The target is an ABM domain-containing protein from Chromobacterium: MIVEIVRLRVKPGLSQAFETAWAEASARYLRRQPGYQAHKLGRQLETERDYLLAVQWDSLDAHRAFMDHADFQPFAQSFWHFFDGEPDLIHFQPNPAL

The starting binder is an antibody Fv: VH: QVQLVQSGAEVKKPGSSVKVSCKASGGNFSNAYISWVRQAPGQGLEWMGSILVILDKINYAQKFQGRVTITADESTSTAYMELSSLRSEDTAVYYCARTFFFVLRHWGQGTLVTVSS VL: DIQMTQSPSSVSASVGDRVTITCRASQGINLYVNWYQQKPGKAPKLLIYASSILQSGVPSRFSGSGSGTDFTLTISSLQPEDFATYYCQQYYGGWTFGQGTKVEIK

Predicted complex (target, then binder):
């Protein structure tokens, strides 16, 4: 099990439109993917347009497979145009002992 | 500020290989999605393949499958494209570009590869 | 592969003219088209993405439209610096470019 963490920023004035598009796209495409476990999207309290996304996957290969899946294109197309700059992406291996 | 600086021009014989480098600066290289596009003299643009560095996820255009190898080295922030079994029709300017989702936003200066006997 | 057919192959126009370039996909590709400008000896430069969204820093005289199979790039009032070759690019399945349209200042 791994956690994908994405930091992203949306264009000024478009945060609500982004959240609406994300809610629909995640429900339609992301939540149905093999190896998907959970996700959370949160808006940064200090700003109006910065977000943290956490996605829990069975494995890194599950995340790779989503990017090859037919759903990836319509998923990403639902919201990528809201972004102001490139998102920052990392993956964690959780350690239960910590 | 994303910048991509490519290796210099090369002259190659048919049947040999060429490896073009693309050194990135600005932005986070681990998150880089680097695409390779070539342009033969007087011709249009042709996508060869792409790599998403953090996932080591590589996609090749069908035309180049089996002849092209795309890699990245995080320690040097450098992507590479190697094309083997060169023919005269492989003479082209080879570009790397940093992709933002589906657009080739920042381009390298291009590398001329000339294949002649 | 999805073929992208541009027309015209070239156009000769005067400063101030309206220039229209079209791109036709061999199948429906939704809005999944970008437009690039390339000047001689230079790398291409992104102008428009997702059919109609103007890239930051691109002059507003450039616009794009279309969906499905037929797409248009328009320069509303041609300027001397707009002399270049223009390419459409689809990203619906694989990535393919149109063959280019050369815009020459008369």
């Amino acid at each position: 099990m791994i956690v994908e963490i994405v930091r992203l920023r949306v264009k000024p004035g478009l945060s609500q439109a982004f959240e609406t598009a994300w809610a629909e796209a995640s429900a339609r495409y992301l939540r149905r993917q093999p190896g998907y476990q959970a996700h959370k999207l949160g808006r940064q309290l200090e700003t109006e347009r910065d977000y943290l996304l956490a996605v829990q996957w069975d494995s890194l290969d599950a995340h790779r497979a989503f990017m090859d899946h037919a759903d990836f294109q319509p998923f990403a197309q639902s919201f990528w145009h809201f972004f102001d700059g490139e998102p920052d992406l990392i993956h964690f291996q959780p350690n239960p002992a910590l | 500020q994303v910048q991509l600086v490519q290796s210099g021009a090369e002259v190659k014989k048919p049947g040999s290989s060429v490896k073009v480098s693309c050194k990135a600066s600005g932005g986070n290289f681990s998150n880089a999605y680097i695409s390779w596009v070539r342009q033969a003299p007087g011709q249009g643009l042709e996508w060869m393949g792409s790599i998403l560095v953090i996932l080591d996820k590589i996609n090749y255009a069908q035309k180049f499958q089996g002849r092209v190898t795309i890699t990245a080295d995080e320690s040097t922030s450098t992507a590479y494209m190697e094309l083997s079994s060169l023919r005269s029709e492989d003479t082209a300017v080879y570009y790397c570009a940093r992709t933002f989702f589906f657009v080739l936003r920042h381009w390298g200066q291009g590398t001329l590869v000339t294949v002649s006997s | 592969d999805i073929q992208m057919t541009q027309s015209p192959s070239s156009v000769s126009a005067s400063v101030g003219d309206r220039v229209t370039i079209t791109c036709r996909a061999s199948q429906g590709i939704n809005l999944y088209v970008n437009w690039y400008q390339q000047k001689p000896g230079k790398a291409p430069k992104l102008l428009i993405y997702a059919s109609s969204i103007l890239q930051s820093g691109v002059p507003s005289r450039f616009s794009g439209s279309g969906s499905g199979t037929d797409f248009t790039l328009t320069i509303s009032s041609l300027q001397p610096e707009d002399f270049a070759t223009y390419y459409c690019q689809q990203y619906y399945g694989g990535w393919t470019f149109g063959q280019g349209t050369k815009v020459e200042i008369k």

The site spans a helical face, from target Leu60 to His81, and a loop and strand running on to His91. Heavy CDR-H2 lies against Leu60, His63, Arg64, Met67 and Leu89, the phenylalanines of CDR-H3 gather around target Trp80, and the light chain meets Gln73, Gln77 and His81. Binder residues are marked heavy or light and numbered sequentially along each chain; unmarked residues are the target's. Every structure and binding outcome here is computed rather than measured.

The first trial is light Ile53→Leu, and the short version is likely no change in predicted binding. This CDR-L2 residue rests against target His81 either way, so the contact seems indifferent to where the side chain branches. The starting binder remains the working design.

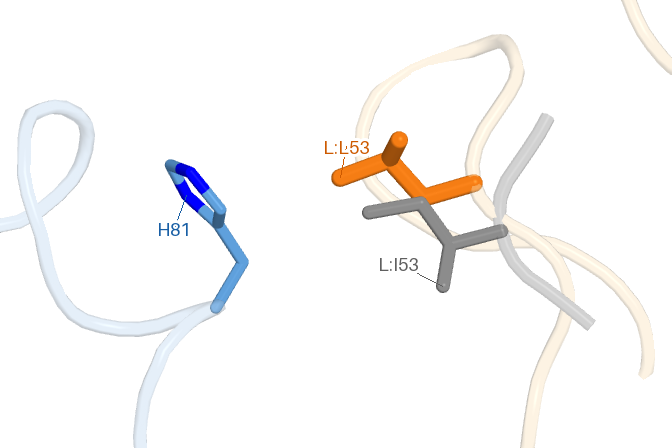
Light Ile53→Leu beside His81, with the old side chain gray, the new one orange and target residues blue. The close-ups each come from a single predicted structure, whose polar contacts are dashed; the discussion ignores those that don't recur across predictions.

For heavy Leu52→Phe, the computed binding call is a gain. The leucine in CDR-H2 touches only Met67, whereas the phenylalanine also reaches Leu89. The larger ring probably helps by bridging a hydrophobic side chain on the helix and another on the strand. Heavy Phe52 joins the working design.

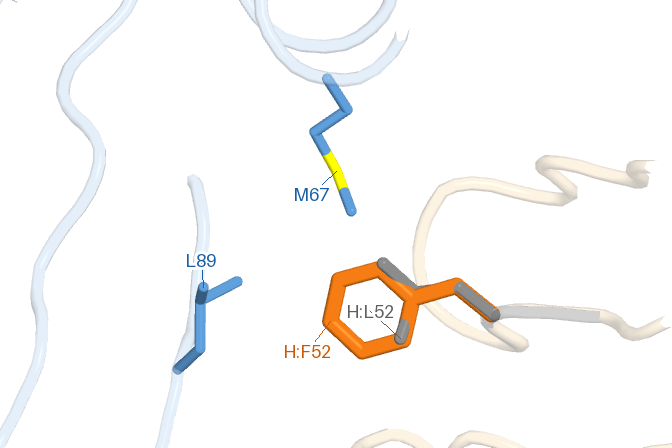
Heavy Leu52→Phe with target Met67 and Leu89.

Heavy Phe102→Tyr yields a looser predicted binder. In CDR-H3, the phenylalanine lies against Phe72, Gln73, Ala76, Gln77 and Trp80. Tyrosine keeps only Phe72 and Gln73, and neighbouring heavy Phe101 loses Pro87. The added hydroxyl may be hard to accommodate here, shifting the ring off Ala76 and Trp80. Heavy Phe102 stays.

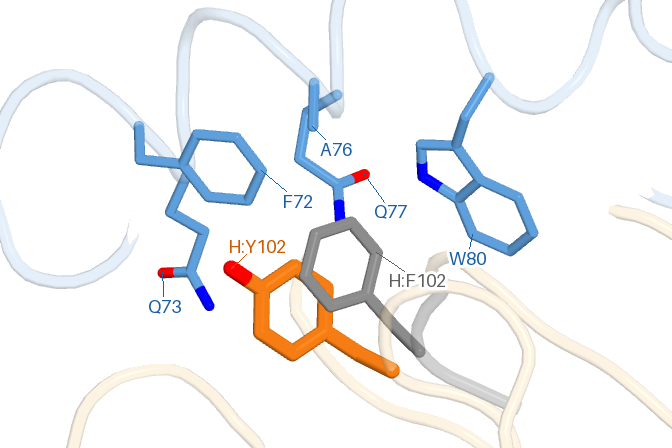
Heavy Phe102→Tyr with target Phe72, Gln73, Ala76, Gln77 and Trp80.

With heavy Ile54→Arg/heavy Arg98→Tyr/light Tyr91→Arg, the model estimates greatly diminished binding. The variant cannot be placed reliably, so we know only what the old residues do: heavy Ile54 covers Leu89, heavy Arg98 forms a salt bridge with Glu86, and light Tyr91 hydrogen-bonds to Gln73 and Gln77. Any of the changes could be responsible, and none is kept.

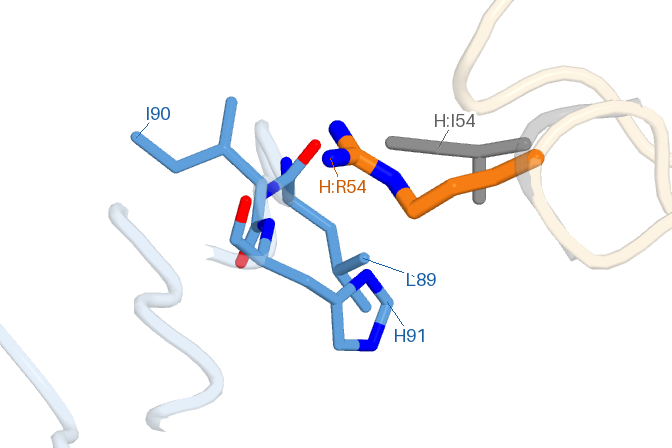
Heavy Ile54→Arg, laid onto the earlier design's pose, with target Leu89, Ile90 and His91.

The light Leu31→Lys variant shows unchanged predicted binding. Neither residue makes a lasting target contact from this CDR-L1 position, so the new charge apparently has no partner. The working design keeps its leucine.

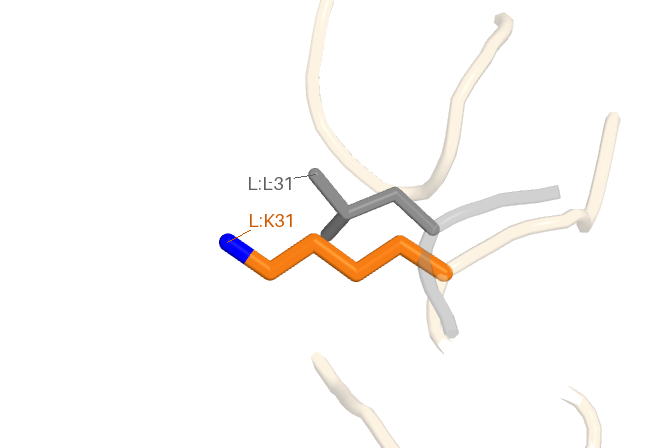
Light Leu31→Lys, with no target residue close enough to draw.

The short version for heavy Asn28→Lys/heavy Leu55→Phe/light Tyr92→Trp is much worse predicted binding. Heavy Lys28 turns a glancing contact with Asp88 into a salt bridge, and light Trp92 gains a backbone hydrogen bond to Gln73. Heavy Phe55, however, gives up the leucine's packing and backbone hydrogen bond with Arg64. It keeps Leu60 and His91 and picks up His63 and Met67, while heavy Lys57 loses Met67. That rearrangement may outweigh the new polar contacts, though this trial cannot separate the edits. All are dropped.

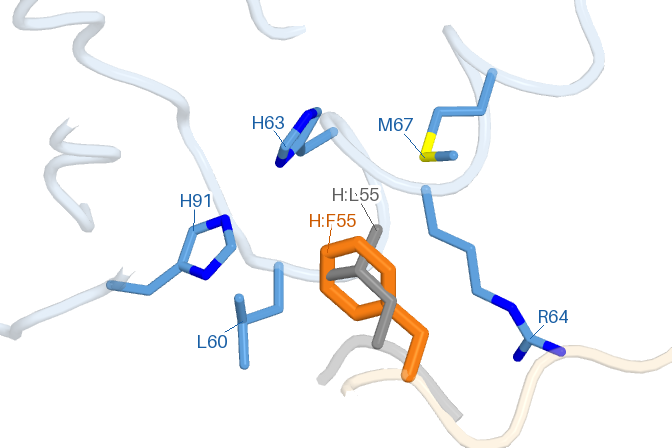
Heavy Leu55→Phe with target Leu60, His63, Arg64, Met67 and His91.

For light Ser52→Asp, the computed call is no change. This CDR-L2 position has no persistent contact with the target before or after, which probably explains why a negative charge matters so little. The serine stays.

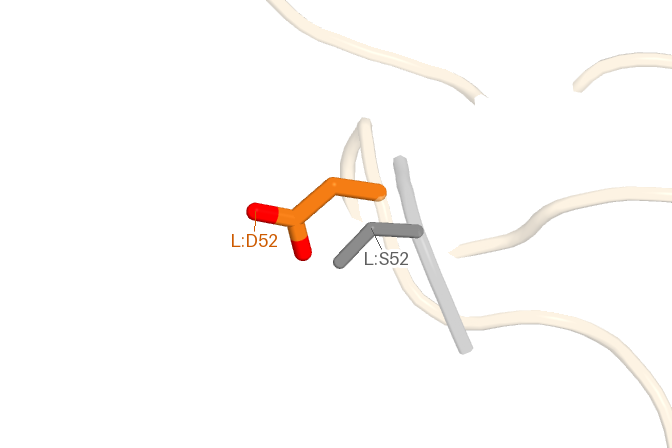
Light Ser52→Asp, with no target residue within drawing range.

Heavy Thr99→Gln yields a tighter predicted binder. Both residues only graze Glu86, and the one change nearby is that heavy Phe101 loses Pro87, so the contacts do not explain the gain. An effect on the shape of CDR-H3 is conceivable. Heavy Gln99 is carried forward alongside heavy Phe52.

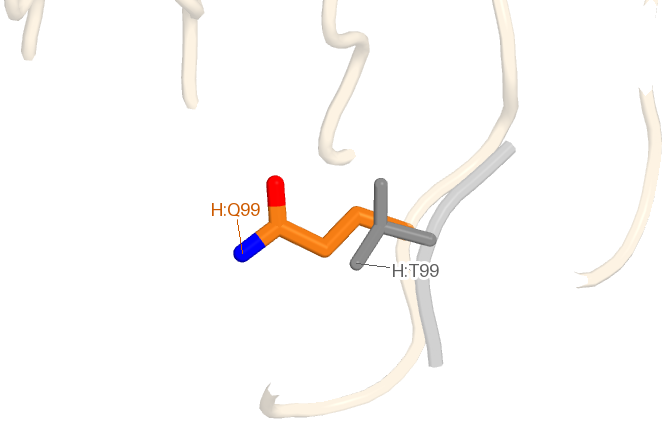
Heavy Thr99→Gln, with no target residue near enough to show.

For heavy Leu55→Lys/light Ile53→Leu/light Tyr91→Asn, the model estimates a steep fall in binding. No dependable pose emerges. The light Leu53 edit was neutral alone, so suspicion falls on the others. Lysine brings a positive charge to where heavy Leu55 nestles among Leu60, His63 and His91, next to Arg64, and asparagine may be too short to replace light Tyr91 at Gln77. The working design stands.

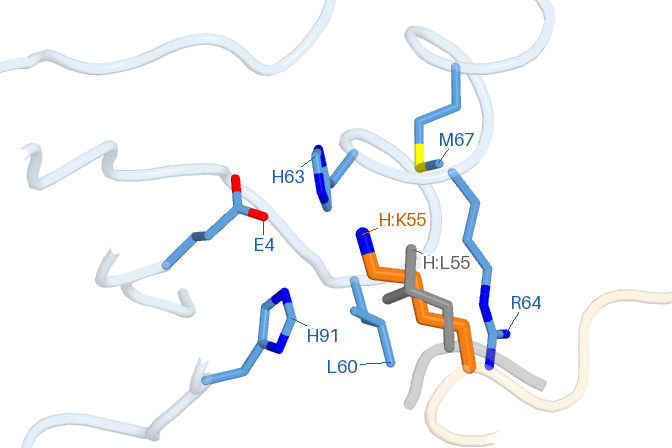
Heavy Leu55→Lys with target Glu4, Leu60, His63, Arg64, Met67 and His91.

The heavy Lys57→Phe variant shows sharply reduced predicted binding. The CDR-H2 lysine lies along Arg64 and Met67 and forms a salt bridge with Asp68. Phenylalanine touches all of these residues but cannot pair with the carboxylate. Replacing a complementary charge with a nonpolar ring is the likely cost, and the lysine is retained.

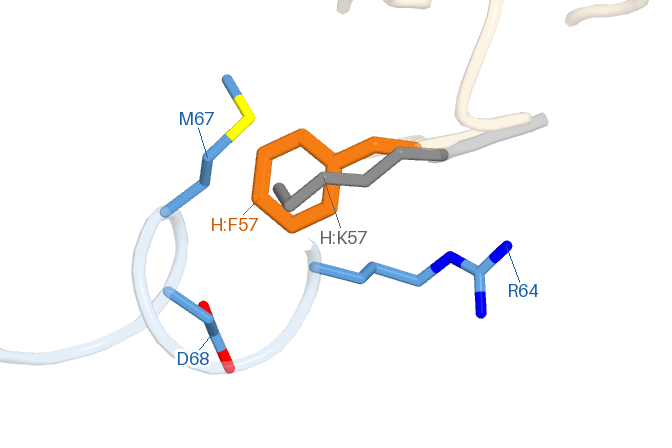
Heavy Lys57→Phe with target Arg64, Met67 and Asp68.

The short version for light Tyr32→Leu is likely no change in modelled binding. From CDR-L1, the leucine sits against Gln73 and Gln77 just as the tyrosine does, suggesting that this contact needs some bulk but neither ring nor hydroxyl. The working design keeps the tyrosine.

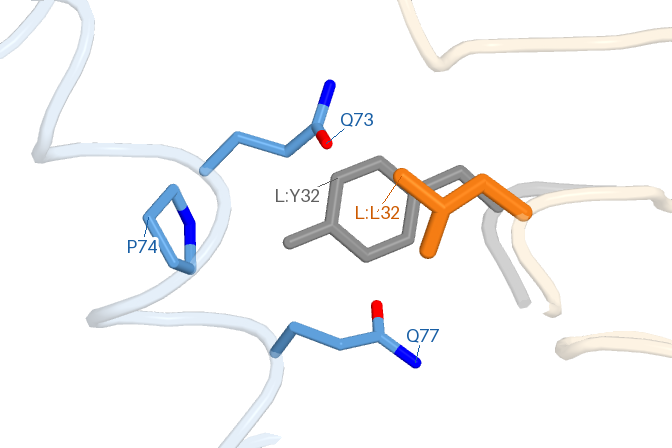
Light Tyr32→Leu with target Gln73, Pro74 and Gln77.

For heavy Leu55→Phe on its own, the computed call is a large loss. The ring keeps Leu60, His63, His91 and the backbone hydrogen bond to Arg64, and adds packing against Arg64 and Met67. Its neighbours fare badly, though: heavy Phe52 and Ile54 both lose Leu89, and heavy Lys57 loses Met67. The bigger side chain seems to disturb the seating of CDR-H2, which could also account for the earlier combination containing it. The edit is discarded.

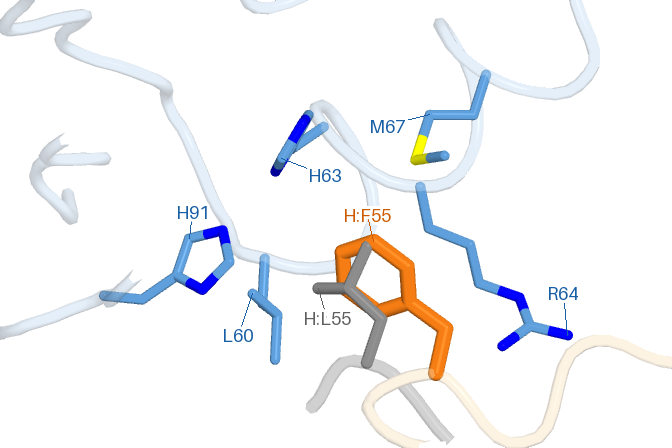
Heavy Leu55→Phe alone, with target Leu60, His63, Arg64, Met67 and His91.

Heavy Leu55→Ala yields a far looser predicted binder. The complex has no trustworthy pose, but a methyl group presumably cannot fill the space among Leu60, His63 and His91. With both a larger and a smaller residue faring so poorly, this position appears to need a close fit, and the leucine stays.

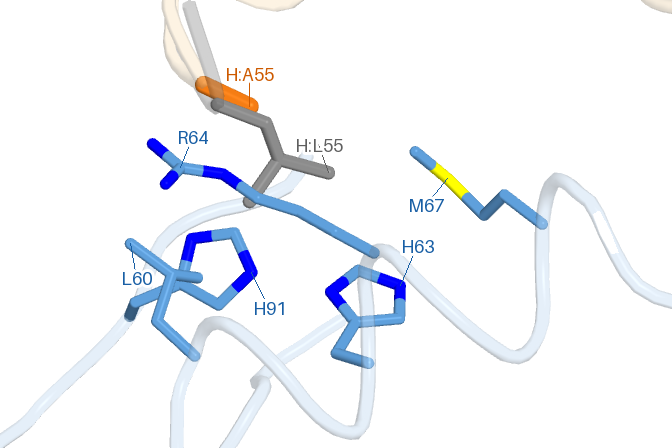
Heavy Leu55→Ala with target Leu60, His63, Arg64, Met67 and His91.

For heavy Phe101→Leu, the model estimates diminished binding. The CDR-H3 phenylalanine contacts Ala76, Trp80 and Phe83. Leucine holds Ala76 and Trp80 but trades Phe83 for Phe72, and heavy Arg98 no longer packs against Glu86. A ring probably suits this aromatic patch better and has the reach for Phe83. The working design is unchanged.

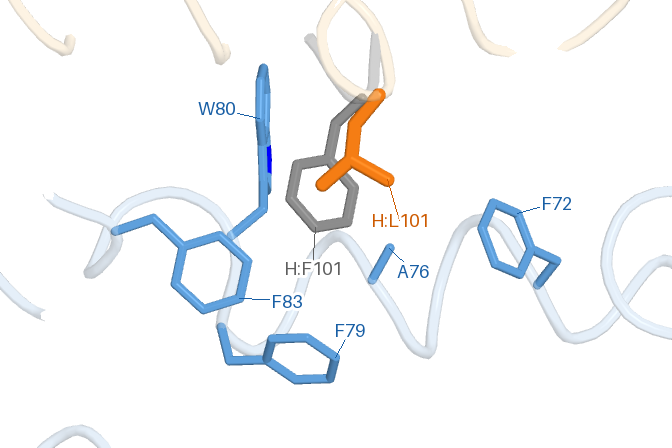
Heavy Phe101→Leu with target Phe72, Ala76, Phe79, Trp80 and Phe83.

The heavy Phe101→Leu/heavy Val103→Ile/light Leu31→Lys variant shows reduced predicted binding. Heavy Leu101 now touches only Phe72 and Trp80, heavy Ile103 meets Trp80 as the valine did, and light Lys31 lacks the leucine's slight touch on Gln77. Heavy Arg105 gains a salt bridge to Glu86 and light Tyr91 packs against Gln73, but heavy Arg98 loses its packing on Glu86, and light Tyr49 loses His81 and its hydrogen bond to Lys11. Heavy Leu101, unfavourable alone, is the likeliest cause. Nothing is carried forward.

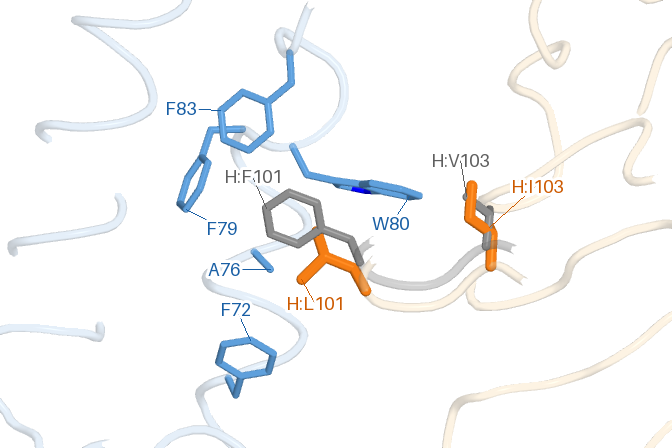
Heavy Phe101→Leu/Val103→Ile with target Phe72, Ala76, Phe79, Trp80 and Phe83.

The short version for heavy Phe52→Asp/Ile54→Val/Phe100→Tyr is far worse predicted binding. The variant's placement is too uncertain to read contacts from. Aspartate puts a charge where heavy Phe52 spans Met67 and Leu89, and valine shortens another contact with Leu89. Tyrosine adds a hydroxyl to heavy Phe100, which lies against Trp80, Phe83, Gly85, Glu86 and Pro87. Each is a plausible liability, none is isolated, and all are dropped.

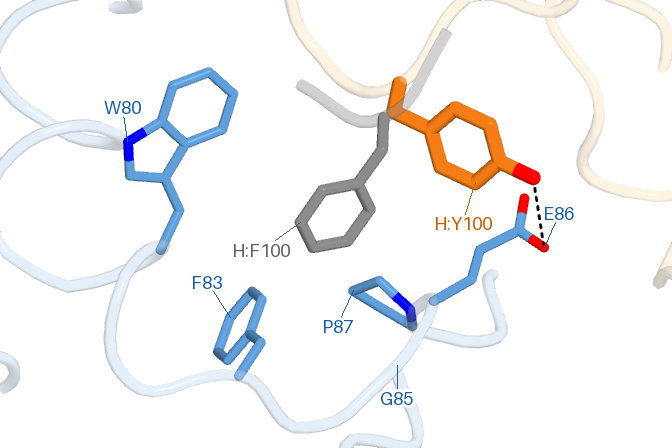
Heavy Phe100→Tyr with target Trp80, Phe83, Gly85, Glu86 and Pro87.

For light Val33→Leu, the computed call is no change. Neither side chain engages the target consistently from this CDR-L1 position, and the extra carbon seems to be tolerated. The valine stays.

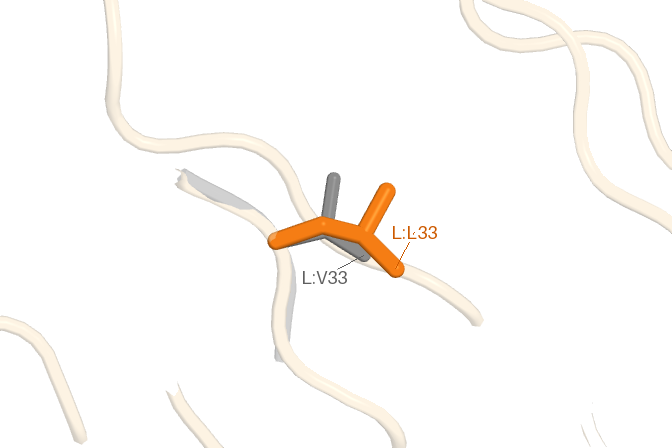
Light Val33→Leu, with no target residue close enough to draw.

Heavy Ser30→Arg/light Ala50→Asn/light Ser51→Ala yields a tighter predicted binder. In CDR-L2, light Ala50 only brushes Gln77 and Trp80, whereas asparagine hydrogen-bonds to Gln77, a natural pairing of amides. Heavy position 30 and light position 51 make no stable target contact before or after, and heavy Phe102 loses Phe72. The new hydrogen bond is an attractive explanation, but the edits were only tried together, so credit cannot be assigned. All enter the working design.

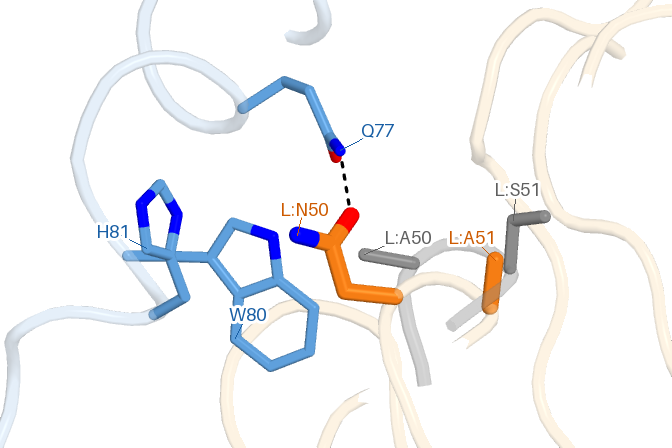
Light Ala50→Asn/Ser51→Ala with target Gln77, Trp80 and His81.

That leaves the best design of the run, carrying heavy Ser30→Arg/Leu52→Phe/Thr99→Gln and light Ala50→Asn/Ser51→Ala. Its interface is modelled with confidence, and its predicted binding is far better than at the start.

The final sequence is: VH: QVQLVQSGAEVKKPGSSVKVSCKASGGNFRNAYISWVRQAPGQGLEWMGSIFVILDKINYAQKFQGRVTITADESTSTAYMELSSLRSEDTAVYYCARQFFFVLRHWGQGTLVTVSS VL: DIQMTQSPSSVSASVGDRVTITCRASQGINLYVNWYQQKPGKAPKLLIYNASILQSGVPSRFSGSGSGTDFTLTISSLQPEDFATYYCQQYYGGWTFGQGTKVEIK

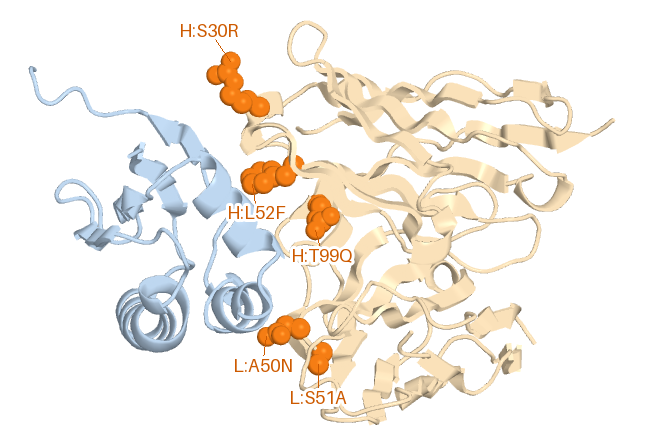
The whole final complex, with the target pale blue, the binder pale orange and side chains that differ from the start as orange spheres.

Against this target, the predictions favor well-fitted hydrophobic side chains on two patches. Around Ala76, Trp80 and Phe83, they prefer phenylalanine at heavy 101 to leucine, and at heavy 102 to tyrosine, with heavy Phe100 and Val103 completing the cover of Trp80. At CDR-H2, they favor phenylalanine at heavy 52 across Met67 and Leu89, and leucine at heavy 55 among Leu60, His63 and His91. Heavy Ile54 also covers the strand, though it was never varied alone.

Around these patches, the favored design supplies polar partners. Heavy Lys57 pairing with Asp68 has the most direct support. Heavy Arg98 with Glu86, heavy Asn31 with the Leu89 backbone, light Tyr49 with Lys11, and light Asn50 and Tyr91 with Gln77 are present but individually untested. Glutamine is preferred at heavy 99 for reasons the contacts leave open, while light 31, 32, 33, 52 and 53 tolerate the single edits tried.

The predictions argue against enlarging or shrinking heavy 55, removing the charge at heavy 57 and, less certainly, putting charges on the hydrophobic CDR-H2 contacts. They also warn against judging an edit by its own new contacts, since a side chain can touch more of the target while its neighbours lose their hold.